Target, a tetratricopeptide repeat protein from Clostridium: MGFLLNNDGENDFLLADTYSKDDIFWITLRGLISKGKIDEAEDMLFKEAEKNPSMEIYEIGEKMYSLLANKSEEELKKYNFSKEEIDLGLEDLKRLIDKHSL

Starting nanobody, numbered sequentially rather than by an antibody scheme: QLQLVETGGGLVKPGGSLRLSCVVSGFLSPVRPWAWVRQAPGKELEWVSTIWMLFGEIYYEDSVRGRFTISTDNAKNTLYLQMSSLKPEDTAVYYCARSGSSDYYDIEYFDPWGQGTQVTVSS

Structure prediction before any mutation:
Amino acid sequence: MGFLLNNDGENDFLLADTYSKDDIFWITLRGLISKGKIDEAEDMLFKEAEKNPSMEIYEIGEKMYSLLANKSEEELKKYNFSKEEIDLGLEDLKRLIDKHSL
Amino acid sequence: QLQLVETGGGLVKPGGSLRLSCVVSGFLSPVRPWAWVRQAPGKELEWVSTIWMLFGEIYYEDSVRGRFTISTDNAKNTLYLQMSSLKPEDTAVYYCARSGSSDYYDIEYFDPWGQGTQVTVSS
């Protein structure tokens, strides 16, 4: 049984030794996106990438933007987001990680 | 839905100052650029200034550089435009907007927009 953190607070399971910090982070981002809080998910991702630049954070970013890419343009616009922002977001994430990896 | 509301416009004499505020009802994301755009009477929309907090980048249209200052208060989800040394040609409706692109001045990619606040610079 995995650790699940839901922003609605309905499912509060803790099974610490089977999930990595990155797994929990991904679950949190996915939860924000499911609630239409796309800009907040991006902010969280980019803050983590600035603080702890790594290939692992970039790979989480790829997963997040892949999830958004599966949505229609109309659905993304409902949340004040667009398909163009997906490609630009990945480029900006790589730029940020490269800037801070020295 | 993200909503933007501008305030702080008014009538001011040449050489005066005004501070515009743009309150974002959702989230003033540091990851995205945020901009001020203006429209003078009978004129097209003109980009004024952009802030991109993620990379620490701030841009100004040439005629306002040195007179206008864009800033944010992220705790209040508020974008500001401090205007000084105002001239009659600064008379316009001023809008704030979110940018969905890396082209910091291309208003075609700005969405959403506020309703605007009138600034009138007159003797």

All structures and binding outcomes here were computed, not measured.

## Mutant 1: position 31

p.Val31Lys made predicted binding far weaker than in the starting design, the first incumbent. Val31 in CDR1 had rested against target Glu42, Asp43 and Phe46. Lysine looked like a match for those acids, but the mutant could not be placed reliably, so nearby opposite charge was apparently not enough in this background.

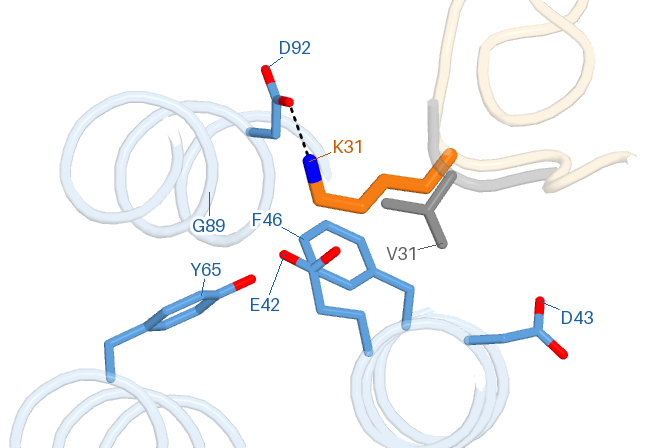
p.Val31Lys, with the old side chain gray and the new one orange, near target Glu42, Asp43 and Phe46 in blue. Only one of the repeated predictions is pictured each time, with dashes for its possible hydrogen bonds; only those that persist from model to model count as bonds in the text.

## Mutant 2: position 101

The p.Ser101Asp mutant was expected to bind far more weakly than the incumbent. Ser101 in CDR3 had only grazed target Leu88, and with aspartate no convincing complex emerged. The added negative charge may have been repelled by this acidic surface.

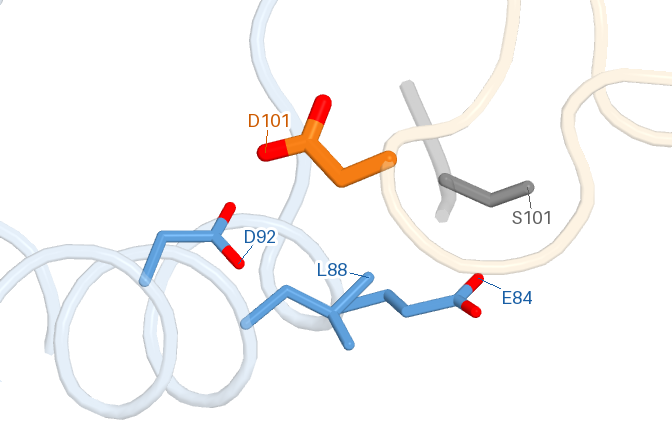
p.Ser101Asp overlaid on the incumbent's pose, near target Glu84, Leu88 and Asp92.

## Mutant 3: positions 29, 55 and 57

Built from the incumbent, p.Ser29Tyr + p.Phe55Trp + p.Glu57Thr was by far the weaker predicted binder. Ser29 in CDR1 had touched target Asp39. In CDR2, Phe55 had lain against target Asp92, Arg95 and Leu96, while Glu57 paired with that arginine. The mutant's placement was uncertain, and the added bulk could not be separated from the lost charge.

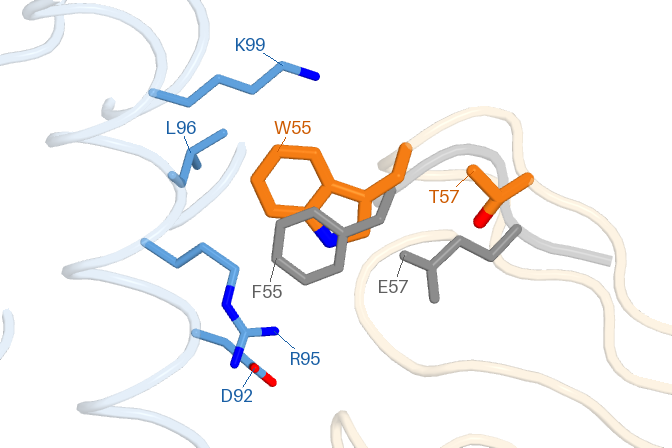
p.Phe55Trp + p.Glu57Thr beside target Asp92, Arg95, Leu96 and Lys99.

## Mutant 4: position 32

p.Arg32Met weakened modelled binding drastically. Arg32 in CDR1 had formed salt bridges with target Glu42 and Glu85, and the mutant found no dependable binding mode. Methionine is long and flexible but neutral, which suggested that the charge mattered.

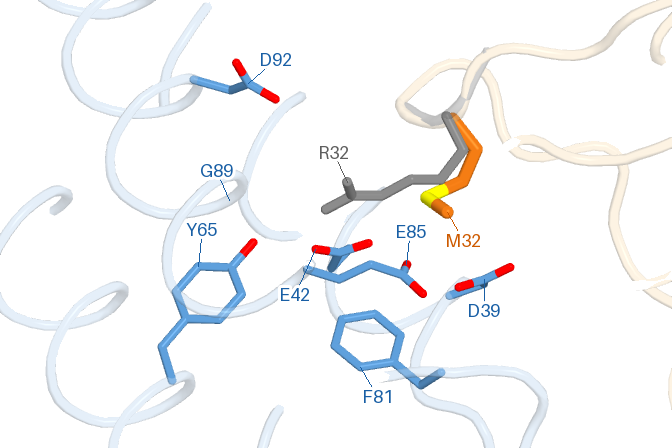
p.Arg32Met overlaid on the incumbent's pose, near target Glu42 and Glu85.

## Mutant 5: positions 27, 32 and 100

The p.Phe27Gly + p.Arg32Tyr + p.Gly100Arg mutant was predicted to fall far below the incumbent. Phe27 in CDR1 had covered target Asp39, Glu40 and Asp43, and Gly100 in CDR3 had skimmed target Glu85 and Leu88. No trustworthy complex resulted. Losing Arg32's salt bridges was a plausible cause, although the other substitutions could have contributed.

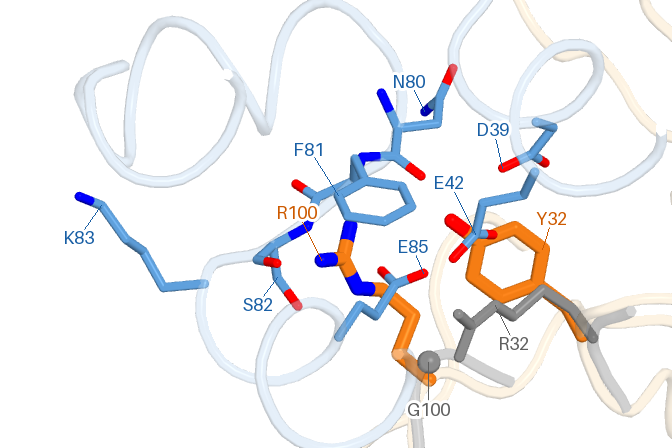
p.Arg32Tyr + p.Gly100Arg overlaid on the incumbent's pose, near target Asp39, Glu42 and Glu85.

## Mutant 6: position 98

Derived from the incumbent, p.Arg98Gly was computed to be much the weaker binder. Arg98 in CDR3 had bridged target Asp39 and Glu85 and hydrogen-bonded to the backbone of target Asn80. Glycine has no side chain to do either job, which probably explained why the mutant lacked a clear binding mode.

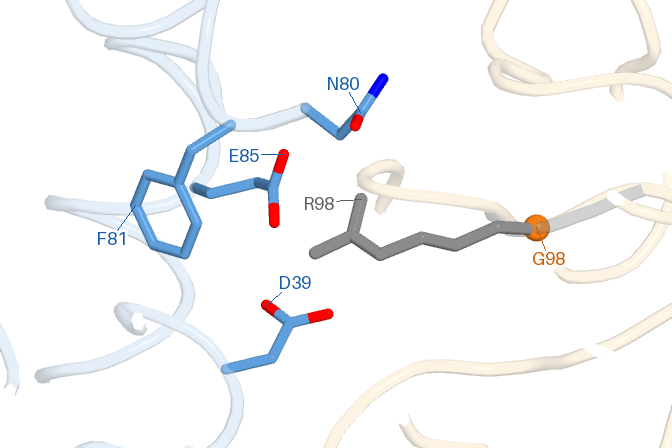
p.Arg98Gly overlaid on the incumbent's pose, near target Asp39, Asn80 and Glu85.

## Mutant 7: position 31

p.Val31Asn made predicted binding far weaker. Valine's contacts with target Glu42, Asp43 and Phe46 gave way to an unreliable model. A short polar amide was probably a poor replacement for hydrocarbon beside the phenylalanine ring.

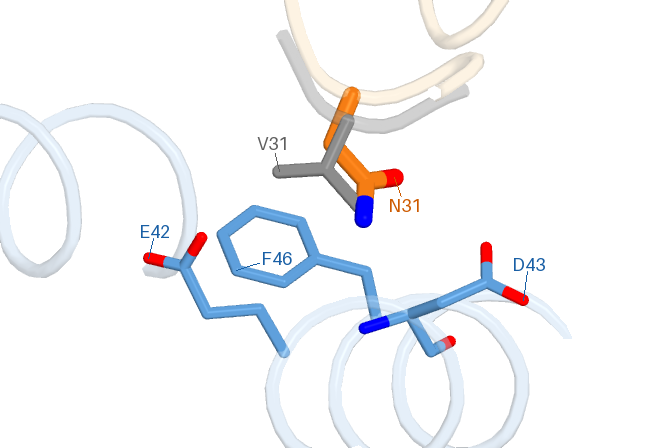
p.Val31Asn beside target Glu42, Asp43 and Phe46.

## Mutant 8: position 98

The p.Arg98Ser mutant was expected to bind far less well than the incumbent, and its position on the target was uncertain. Serine can hydrogen-bond, but it has no charge for target Asp39 and Glu85 and presumably lacked the reach for target Asn80.

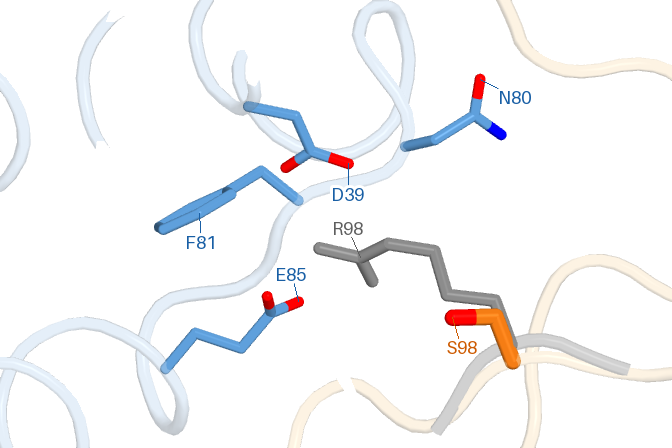
p.Arg98Ser overlaid on the incumbent's pose, near target Asp39, Asn80 and Glu85.

## Mutant 9: position 100

Made alone on the incumbent, p.Gly100Arg gave the weaker predicted binder. Glycine had scarcely met target Glu85 and Leu88, and arginine could not be placed with confidence, so the contacts offered no explanation. The loss was smaller than in mutant 5, implicating that mutant's CDR1 substitutions too.

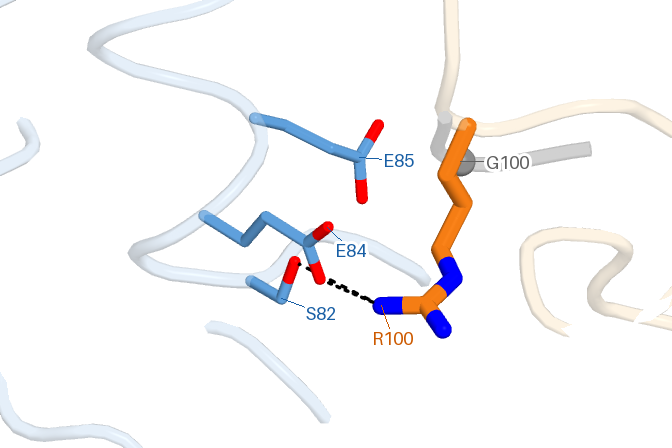
p.Gly100Arg beside target Ser82, Glu84 and Glu85.

## Mutant 10: position 54

p.Leu54Ile made predicted binding stronger, and this mutant replaced the starting design as the incumbent. Both side chains sat against target Phe46 and Leu96, but the neighbouring CDR2 residue, Phe55, gained a backbone hydrogen bond to target Lys99. Isoleucine branches closer to the main chain and may have adjusted the loop while preserving the hydrophobic contact.

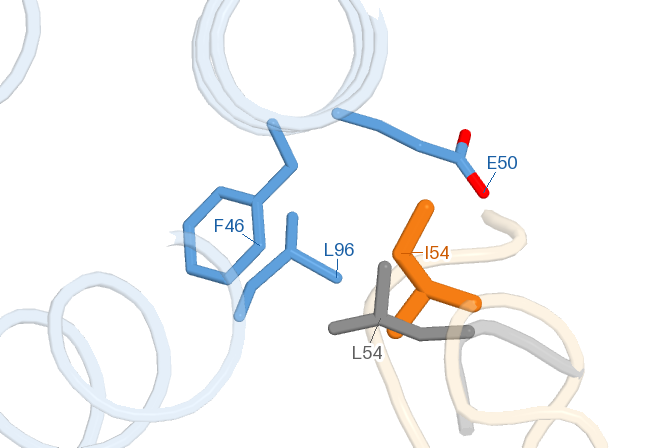
p.Leu54Ile beside target Phe46, Glu50 and Leu96.

## Mutant 11: position 30

The p.Pro30Val mutant was expected to bind more strongly than the incumbent and was carried forward. Proline in CDR1 had simply leaned on target Asp43. Valine kept that contact, reached target Lys47 and made a backbone hydrogen bond to Asp43, which also gained a hydrogen bond from binder Ser29. Proline has no backbone NH, so restoring that donor beside a carboxylate was a likely source of the gain.

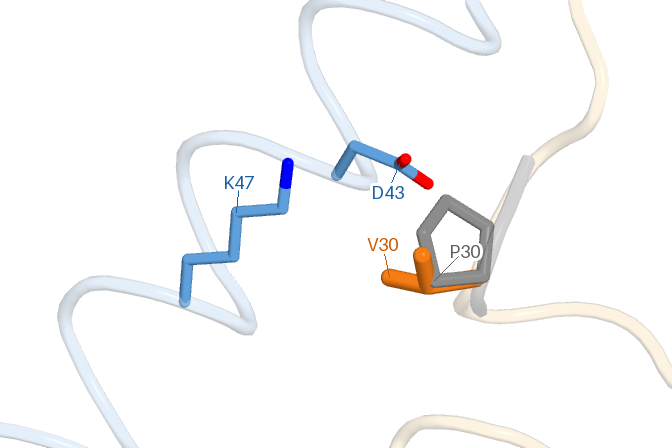
p.Pro30Val beside target Asp43 and Lys47.

## Mutant 12: positions 31, 55 and 57

Built on the new incumbent, p.Val31Ile + p.Phe55Arg + p.Glu57Arg was much the weaker predicted binder, with no credible docking arrangement. It enlarged the side chain beside target Phe46, removed the ring lying on target Arg95 and Leu96, and reversed the charge of that arginine's partner. Repulsion was plausible, but no substitution was tested alone.

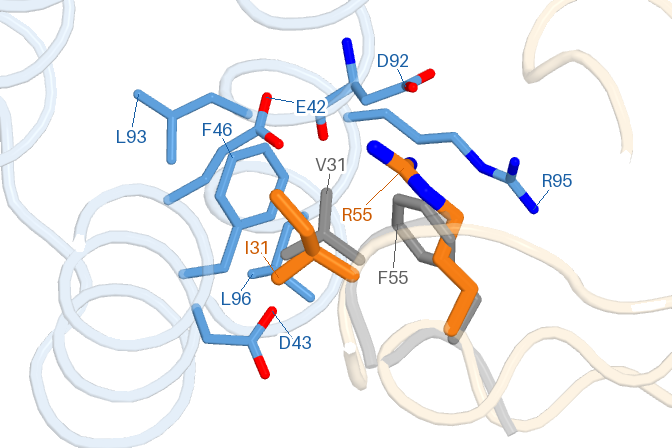
p.Val31Ile + p.Phe55Arg overlaid on the incumbent's pose, near target Phe46, Asp92, Arg95 and Leu96.

## Mutant 13: positions 31, 57 and 101

p.Val31Arg + p.Glu57Asp + p.Ser101Trp made computed binding far weaker and left the complex poorly defined. Larger residues might have crowded target Phe46 and Leu88, while the shorter acid might have fallen short of target Arg95. Their individual effects remained unknown.

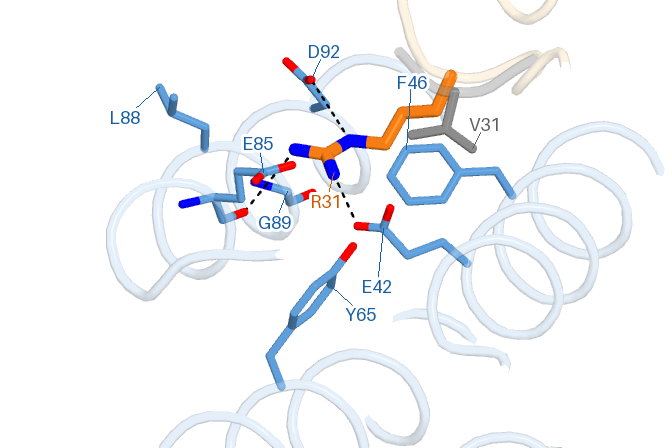
p.Val31Arg near target Glu42, Phe46, Tyr65 and Asp92.

## Mutant 14: position 100

The p.Gly100Lys mutant was predicted to bind on par with the incumbent and was not kept. Lysine settled against target Glu85, which glycine had only brushed, and binder Arg32 regained a salt bridge to Glu85 that the incumbent had lost. The lysine formed no salt bridge itself, perhaps explaining why it was merely tolerated.

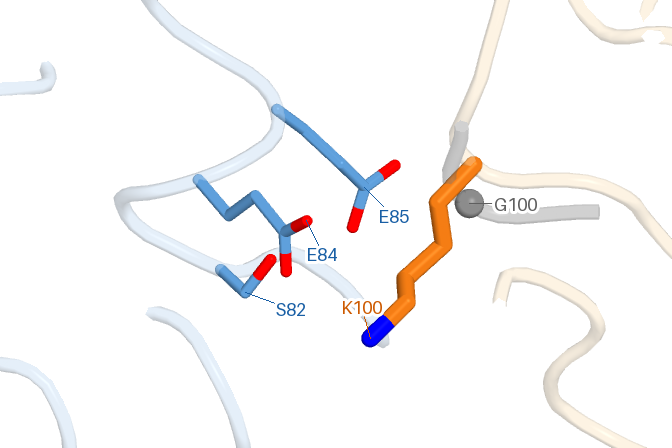
p.Gly100Lys beside target Ser82, Glu84 and Glu85.

## Mutant 15: position 98

Rebuilt on the incumbent carrying Val30 and Ile54, p.Arg98Ser was by far the weaker modelled binder. Serine made no lasting contact where arginine had held target Asp39, Asn80 and Glu85. Binder Arg32 also traded its salt bridges with target Glu42 and Asp92 for one with Glu85. The gains elsewhere had apparently not made Arg98 dispensable.

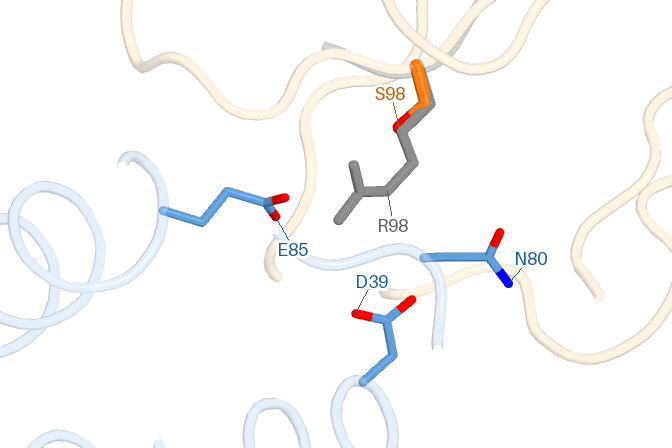
p.Arg98Ser near target Asp39, Asn80 and Glu85.

## Mutant 16: position 102

p.Ser102Val made predicted binding weaker. At this CDR3 position, serine and valine alike made only glancing contact with target Leu88 and Asp92, while binder Arg32 picked up contact with target Glu85. These small changes did not explain the loss, though a hydroxyl may suit the acidic surroundings better.

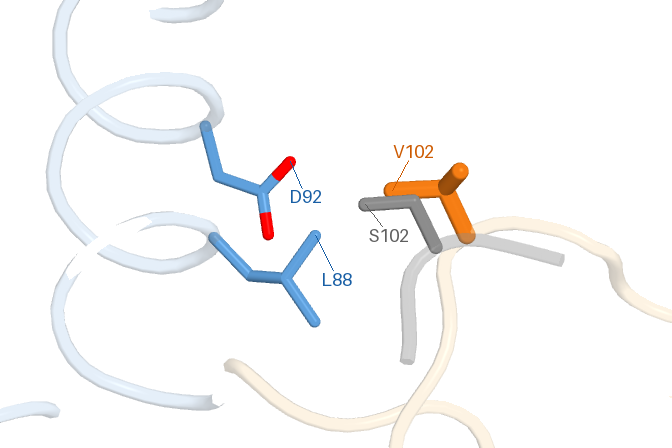
p.Ser102Val near target Leu88 and Asp92.

## Mutant 17: position 31

The p.Val31Tyr mutant was expected to show weaker binding than the incumbent. Like valine, tyrosine lay against target Glu42 and Phe46. It also made a backbone hydrogen bond to target Asp43 and both touched and hydrogen-bonded to target Asp92. Meanwhile, binder Arg32 left Asp92 for target Glu85. The added contacts did not account for the decline, and fitting a rigid ring may have cost more than they returned.

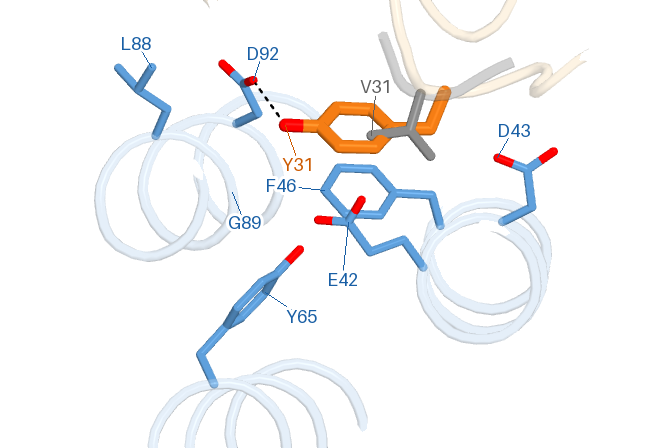
p.Val31Tyr among target Glu42, Asp43, Phe46 and Asp92.

## Mutant 18: position 29

Introduced into the incumbent, p.Ser29Asp gave a far weaker predicted binder with no well-defined placement. Ser29 had been hydrogen-bonded to target Asp43. Replacing its hydroxyl with a carboxylate probably turned that attraction into repulsion.

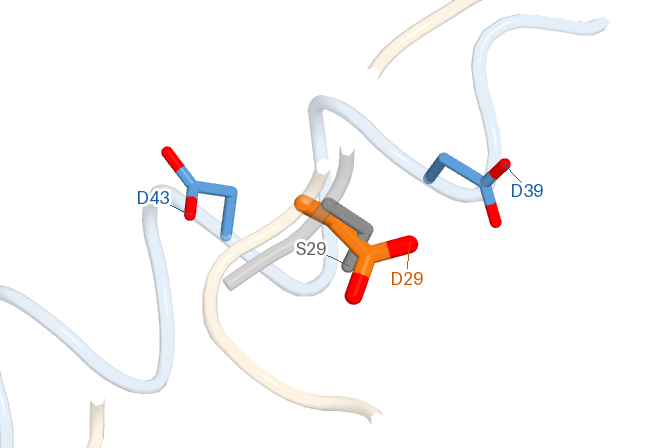
p.Ser29Asp beside target Asp39 and Asp43.

## Mutant 19: positions 31, 100 and 101

p.Val31Lys + p.Gly100Lys + p.Ser101Gly made predicted binding stronger, and all three were kept. Lys31 retained valine's contacts with target Glu42 and Phe46, formed salt bridges with target Glu42 and Asp92, and made a backbone hydrogen bond to target Asp43. Lys100 lay along target Glu85 and paired with target Glu84, while Gly101 only skimmed target Leu88 and Asp92. Elsewhere, binder Arg32 switched from target Asp92 to Glu85, and binder Ile54 and Tyr109 reached target Glu50 and Leu88, respectively.

Alone, p.Val31Lys had been very damaging in the starting design and p.Gly100Lys had been neutral, so context evidently mattered. Gly101 may have given the loop room, or Val30 and Ile54 may have helped position Lys31, but no mutant separated these possibilities.

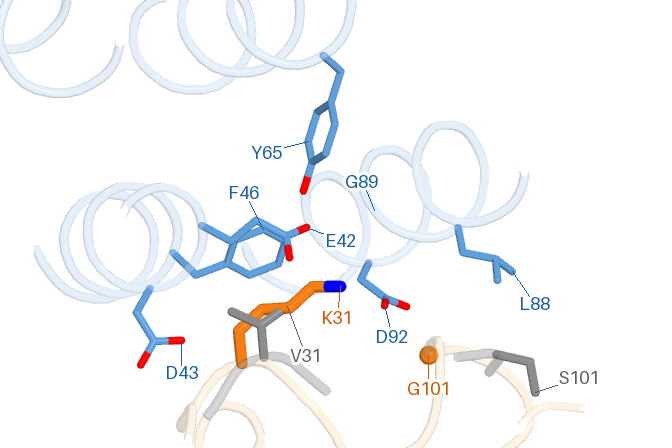
p.Val31Lys + p.Ser101Gly near target Glu42, Phe46, Leu88 and Asp92.

## What the predictions favored

Mutant 19 was the best design overall, with far stronger predicted binding than the start and a confidently modelled interface. It carried p.Pro30Val + p.Val31Lys + p.Leu54Ile + p.Gly100Lys + p.Ser101Gly.

Final sequence: QLQLVETGGGLVKPGGSLRLSCVVSGFLSVKRPWAWVRQAPGKELEWVSTIWMIFGEIYYEDSVRGRFTISTDNAKNTLYLQMSSLKPEDTAVYYCARSKGSDYYDIEYFDPWGQGTQVTVSS

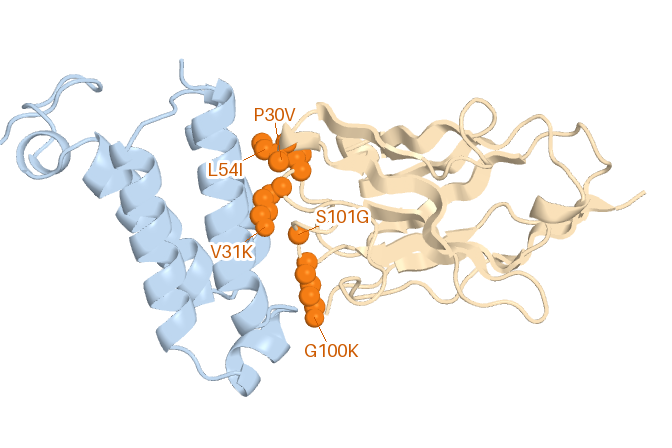
The final complex, with the target pale blue, the binder pale orange and the side chains that differ from the start as orange spheres.

The predictions favored precisely placed positive charge against this acidic target. The clearest anchors were binder Arg32, facing target Glu42 and Glu85, and binder Arg98, holding target Asp39 and the Asn80 backbone. Lysines at binder positions 31 and 100 added salt bridges, but were favored only in combination with each other and Gly101, on the background carrying Val30 and Ile54.

Around target Asp43, the models preferred hydrogen-bond donors: a small hydroxyl at binder position 29 and a free backbone NH at 30. Target Phe46 and Leu96 suited a branched hydrophobic residue at binder position 54, with isoleucine ahead of leucine. Binder Phe27 and Phe55 supplied aromatic contact and Glu57 paired with target Arg95, although these three were only ever changed in groups.

The predictions argued against removing either anchoring arginine, putting acids at binder positions 29 or 101, or using asparagine or tyrosine at 31 or valine at 102. They also discouraged adding positive charge indiscriminately: the favored basic side chains were those that reached a specific target carboxylate.